The target is phosphoserine phosphatase from Ignavibacterium.

Target sequence: MKLFAFDFDKTITITDTILPLCKFLSKRFNSSLSFYLIQLLFAVYRIKLISSKKFKESVIKYLLKNKNSVEIENAILDFYKLNYEKLFNSVIINLIEEEKKAGNRIIIVTSNLDLFVYPIKKLLPVDEVFGTKVKIVNELVYDSIEGENCSGNEKSRVIQEYKSNQQFDKVISYGDSSGDFEMLKSSDESFIAEYRFNSVISKIMCRLRYICGKTCNDGFQVTFKKFNSS

Starting minibinder sequence: MVEELIDKIWKVVKKMAKDEENAEKYYKEIEKLLKELKKAPKDSDEVFDVLMRKIEEDPELVEFLAQVVSILAILFKFKFR

Structure prediction before any mutation:
Amino acid sequence: MKLFAFDFDKTITITDTILPLCKFLSKRFNSSLSFYLIQLLFAVYRIKLISSKKFKESVIKYLLKNKNSVEIENAILDFYKLNYEKLFNSVIINLIEEEKKAGNRIIIVTSNLDLFVYPIKKLLPVDEVFGTKVKIVNELVYDSIEGENCSGNEKSRVIQEYKSNQQFDKVISYGDSSGDFEMLKSSDESFIAEYRFNSVISKIMCRLRYICGKTCNDGFQVTFKKFNSS
Amino acid sequence: MVEELIDKIWKVVKKMAKDEENAEKYYKEIEKLLKELKKAPKDSDEVFDVLMRKIEEDPELVEFLAQVVSILAILFKFKFR
Repeated sequence: MKLFAFDFDKTITITDTILPLCKFLSKRFNSSLSFYLIQLLFAVYRIKLISSKKFKESVIKYLLKNKNSVEIENAILDFYKLNYEKLFNSVIINLIEEEKKAGNRIIIVTSNLDLFVYPIKKLLPVDEVFGTKVKIVNELVYDSIEGENCSGNEKSRVIQEYKSNQQFDKVISYGDSSGDFEMLKSSDESFIAEYRFNSVISKIMCRLRYICGKTCNDGFQVTFKKFNSS
Repeated sequence: MVEELIDKIWKVVKKMAKDEENAEKYYKEIEKLLKELKKAPKDSDEVFDVLMRKIEEDPELVEFLAQVVSILAILFKFKFR
């Protein structure tokens, strides 16, 4: 049995999903001010004035806090269904389905909020989702992250813990960024996404769309290349 | 020093909101202040706390400020290529 570990954003999906999900949820909750605040805090994070952890905590605090987690999960599932063909990388989706049919284990290891990604289990044959844990008690969303931001060494720790309960012949991993490097280095085989934009203008337009809470699904190509840490 | 720089940025944004005809001038000033803020000794909790206080004082500016900082964030990234 092989273990396949996938990052979610820009690996299973072709774009980042946090801002589009936040916009969708803000409309569902009639809270447009929450989206503008999150948009501002994202931009502040992008220029490195606040940490990614602080940004994610702000998403929880200003958009999700005191809401029912099942209602949030159902809304997120609606978003994924509505955007399925444009949001997800069909090559990776087919790989996940084929490897699951072959009897292999499929997990997602993401720095994204686990609450945002967990609903994918209803659309894809994924055995487990590990991410940045949102504190939830009796279906009530609190205002904090439980434990560590699931990035860098934390991704490797999560995979090592998962492996301790089962034996795998191989660990194969897929990622897109420096937050995945420790996971990719520690795997028997690993692959990293390469994004090629048609032009500088295409790249700028995708960034503008994303900041506005829209998906960007054209103007570039994505391929996966074997990751070589040496 | 973090609070002083954020206060200056907030004041420029307020001026820009009232005088859109001179937007390029205000973008240049905000860009300069953001570069100073980025160099200043700080942590993200300090930046976050000051920013949230300013937002609580003038919540109507959040949408406009989000647009301004987002545009500058994109430009910073391409300028350093």

However plausible they look, the structures and binding effects described here are computed predictions, not measurements.

Trial 1 introduces S44G/F48W, and what you get is a decline in predicted binding. In the starting design, which is the first template, the binder's loop residue S44 rests on target I50, and F48 in helix 3 sits against target L41, K54 and Y62. The variant cannot be placed reliably on the target. A bulkier ring or a more flexible loop could be responsible.

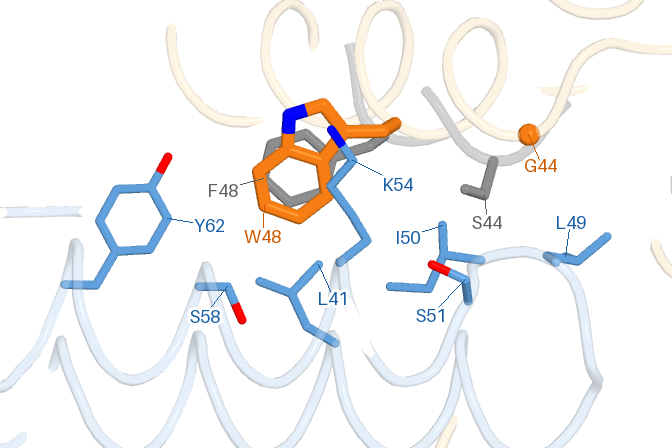
S44G/F48W near target L41, I50, K54 and Y62, with old side chains in gray, new ones in orange and target residues in blue. Only one of the repeated predictions is pictured each time, with dashes for its possible hydrogen bonds; a bond that most other predictions lack is treated as absent in the text.

In trial 2, modelled binding after F78M moves neither clearly up nor down. The phenylalanine in binder helix 4 lies across target V200, I204 and R207, whereas methionine reaches only I204. A smaller hydrophobic footprint appears tolerable here, but the template keeps F78.

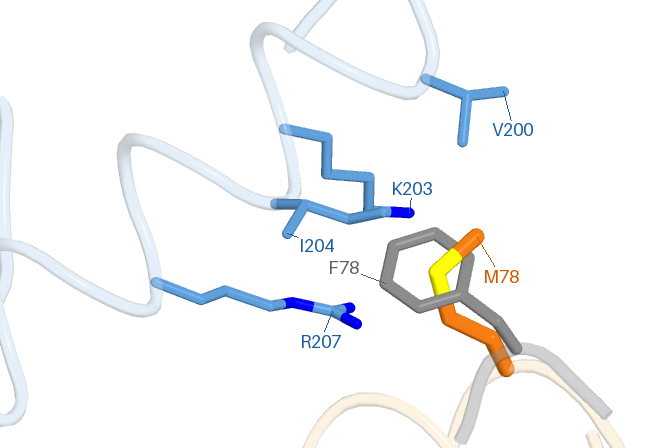
F78M beside target V200, K203, I204 and R207.

Introduced in trial 3, V62A/A73L is a large setback for predicted binding. In helix 4, binder V62 meets target Y36 and L37, while A73 only grazes target A43 and I47. The variant has no dependable bound arrangement and is dropped. It may suffer from lost hydrophobic contact at 62, crowding at 73, or both.

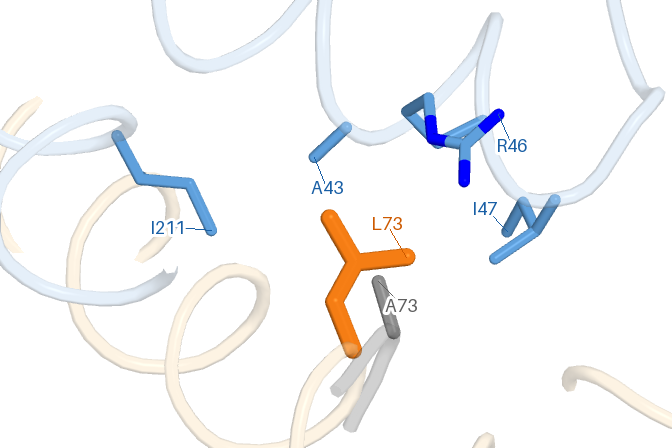
A73L with target A43, R46, I47 and I211.

In trial 4, K38R/I74V leaves the binder's predicted hold on the target much tighter. In helix 2, K38 brushes target I47 and L49, while the arginine sits near the like-charged target K48. Valine at binder position 74 keeps the isoleucine's contacts with target R207 and L208 but not I211. Binder I55 also leaves target L40, and F78 leaves target V200. These contacts do not explain the gain. The variant becomes the template.

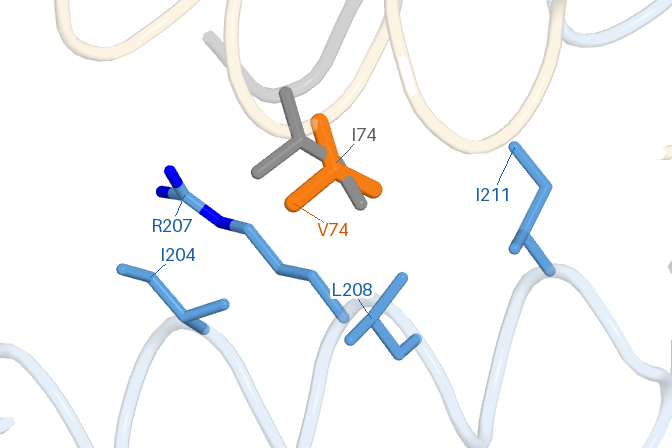
I74V with target I204, R207, L208 and I211.

With M52W/A73M in trial 5, binding is expected to fall sharply relative to the template. Binder M52 in helix 3 fits against target L37 and Y62, and A73 now rests on target A43. No trustworthy complex emerges for the variant. Both mutations add bulk where the surfaces already meet, so overpacking is a reasonable guess.

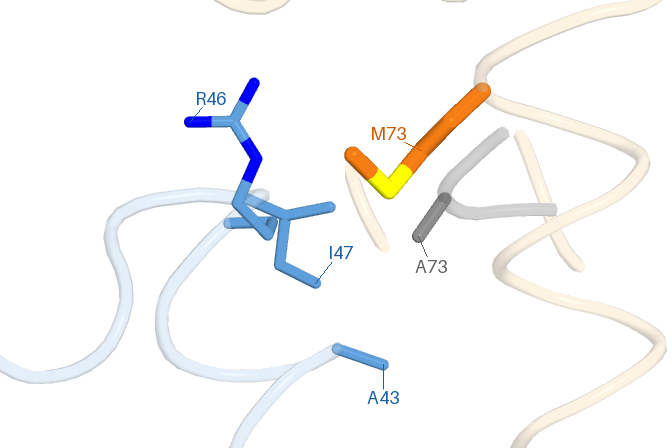
A73M beside target A43, R46 and I47.

Introduce R38S/E57D, as trial 6 does, and the result is a steep decline in computed binding. Serine removes the positive charge near target K48 and only skims target L49. Binder position 57 makes no lasting target contact with either acid. Relieving a repulsion might be expected to help, so the arginine may offer something more valuable, though aspartate could also destabilize helix 3.

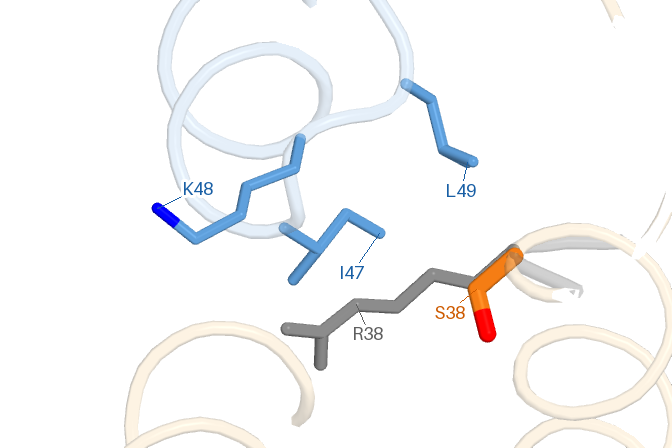
R38S near target I47, K48 and L49.

In trial 7, predicted binding after S44D moves upward. The binder's serine touches target I50 and hydrogen-bonds to the backbone of target S51, whereas aspartate has no persistent partner. Binder R38 settles onto target L49, and binder V47 loses target I50. A negative charge may suit the nearby target lysines, or the loop may shift favorably, but the contacts do not establish a cause. S44D joins the template.

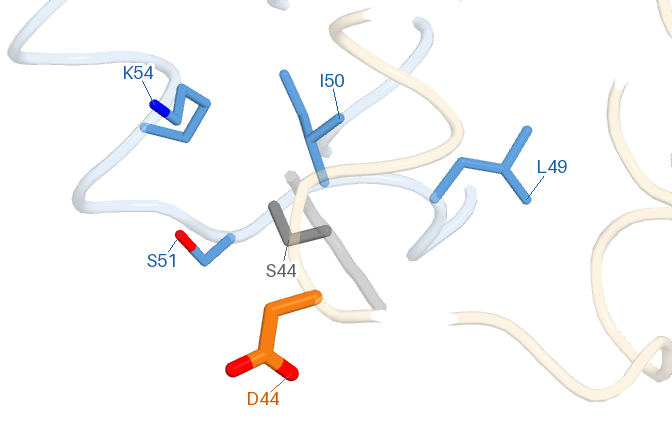
S44D with target L49, I50, S51 and K54.

Brought into the binder in trial 8, V62L/E63K is an improvement for modelled binding. Leucine keeps the valine's contacts with target Y36 and L37 but gives up L33. Lysine still lies against target Y36, without the glutamate's hydrogen bond. Binder L51 now reaches target L40, while V69 loses target A43. The larger leucine may reseat the helices on this hydrophobic patch, although neither mutation is tested alone. Both are carried forward.

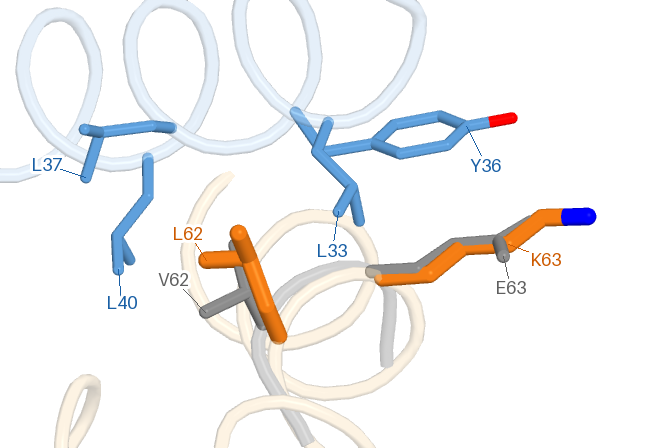
V62L/E63K with target L33, Y36, L37 and L40.

In trial 9, K42A leaves the predicted hold far looser than the template's. This binder loop lysine makes only glancing contact with target L49, and alanine makes none that lasts. Binder D44 engages target I50 and hydrogen-bonds to S51, while L51 comes off target L40. The direct contact seems too slight to explain the loss, which may reflect a wider change in how the binder sits.

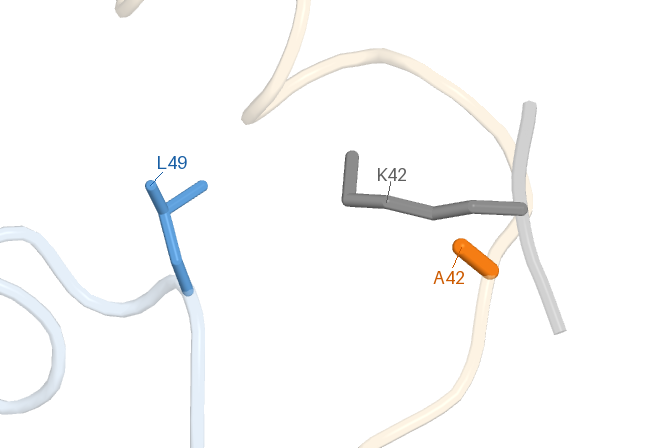
K42A beside target L49.

With K77S in trial 10, binding is expected to stay about level. Binder K77 leans on target R207, close to the positive charges of both R46 and R207. Serine instead hydrogen-bonds to R207. The new bond and reduced repulsion may simply offset the lost packing, and the template retains lysine.

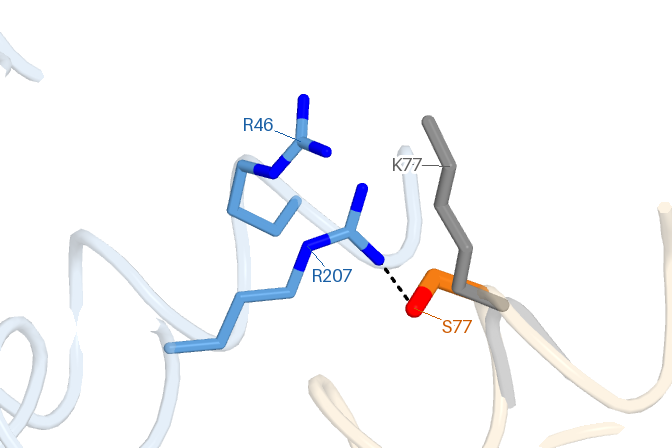
K77S with target R46 and R207.

Trial 11 brings in L62M/A66E, and what follows is a large decline in predicted binding. Binder L62 contacts target Y36 and L37, and A66 nestles against target Y36, Q39 and L40. The variant's position on the target is uncertain. Burying a larger, charged side chain at 66 is a likely cost, though the methionine may contribute.

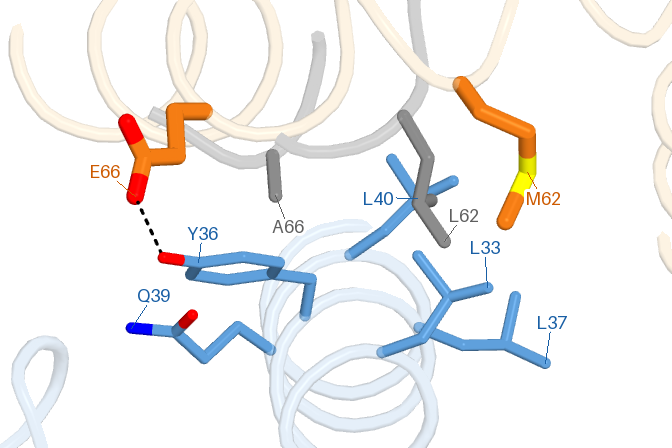
L62M/A66E with target Y36, L37, Q39 and L40.

In trial 12, computed binding after F48Y/S70F moves far downward. At binder position 48, tyrosine keeps the contacts with target L41 and K54 and adds a hydrogen bond to Y62. At 70, serine touches only target I211, while phenylalanine also reaches Q39, F42 and A43. Binder D44 again engages target I50 and S51, but binder L51, A66 and V74 lose target L40, Q39 and L208, respectively. The added bulk may win local contacts while prying apart the rest of the interface.

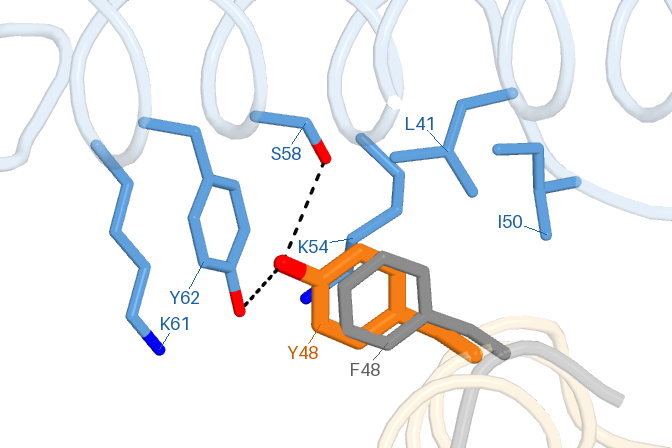
F48Y among target L41, K54, S58 and Y62.

Introduced in trial 13, R38K/L62V is a setback for predicted binding. Both mutations restore starting residues. Lysine only brushes target I47, K48 and L49, where arginine rests on L49, and valine adds target L33 to Y36 and L37. Binder V69 regains target A43, but L51 loses target L40 and F76 loses target I47. This suggests that R38, L62 or both contribute to the template's fit.

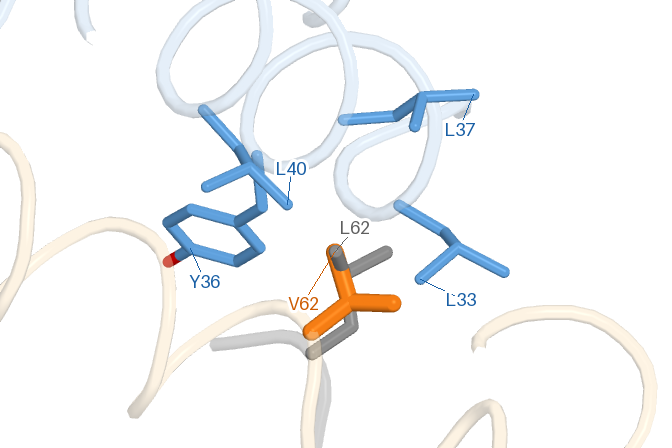
L62V with target L33, Y36, L37 and L40.

In trial 14, L65E/F76K leaves the modelled hold on the target much looser. In helix 4, binder L65 covers target L40 and F76 covers target I47. No reliable binding mode is found for the variant. Each mutation puts a charge against a hydrophobic side chain, which probably costs both packing and hydration.

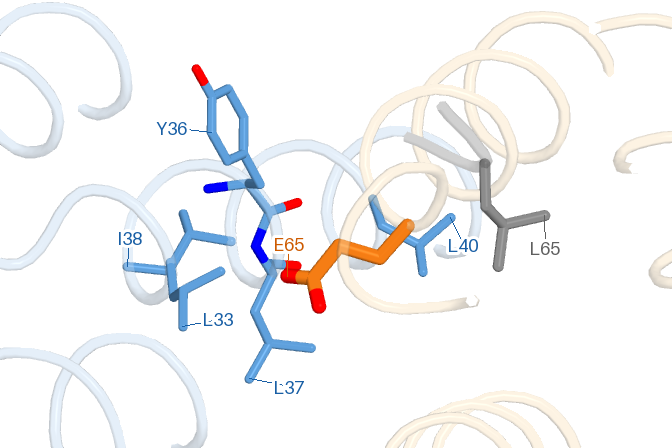
L65E, with the variant laid onto the template's pose, near target Y36, L37 and L40.

With R38T in trial 15, binding is expected to decrease greatly. Threonine still contacts target L49, as arginine does. Binder K42 joins it there, and D44 returns to target I50 and the S51 backbone. This single mutation shows that position 38 matters to the prediction and that touching L49 is not enough. Arginine's length, charge or greater helix preference may be the difference.

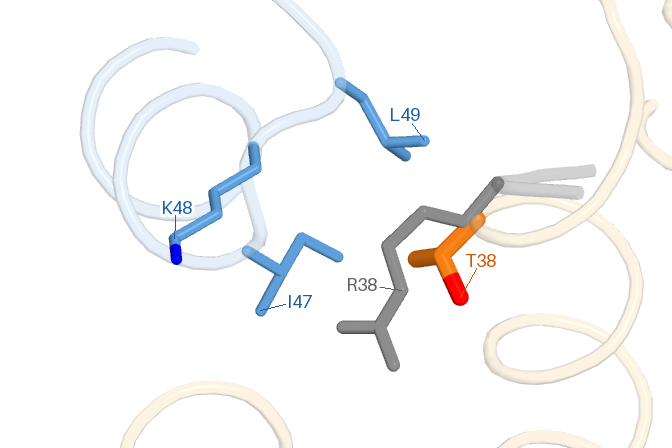
R38T beside target I47, K48 and L49.

The best design overall is the template from trial 8. It carries K38R/S44D/V62L/E63K/I74V, has a confidently modelled interface and is predicted to bind far better than the start.

Final sequence: MVEELIDKIWKVVKKMAKDEENAEKYYKEIEKLLKELRKAPKDDDEVFDVLMRKIEEDPELLKFLAQVVSILAVLFKFKFR

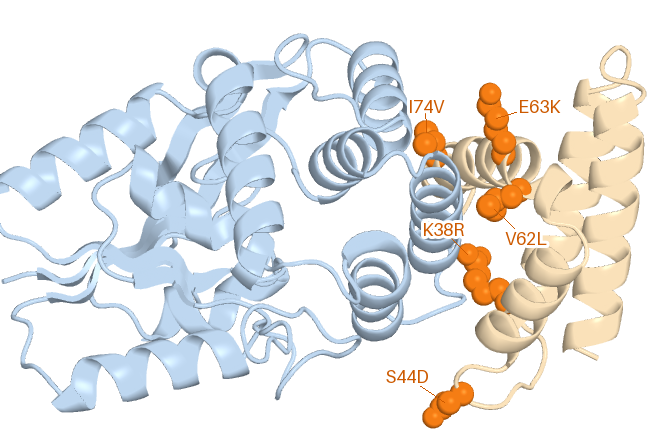
The whole final complex, with the target in pale blue, the binder in pale orange and side chains that differ from the start as orange spheres.

The predictions favor a closely fitted, mostly hydrophobic binder face. Helix 4 carries most of it. Binder L62, L65 and V69 cover the target's Y36, L37 and L40 patch, and F76 covers target I47. V74 and F78 meet the target helix running from V200 to I211. From helix 3, binder F48, L51 and M52 add nonpolar contact with target L41, L40, L37 and Y62, while the loop residue D45 forms a salt bridge with target K54. At the binder's edge, the predictions favor arginine at 38, lysine at 42 and aspartate at 44, and they tolerate serine at 77 or methionine at 78. L62, K63 and V74 are supported only as members of paired mutations.

On the evidence of other paired mutations, the predictions favor keeping binder positions 66, 70 and 73 small, avoiding larger side chains at 48 and 52, and keeping charge away from 65, 66 and 76. Extra contacts alone are a poor guide: the variants that draw binder D44 onto target I50 and S51 are all predicted to bind far worse.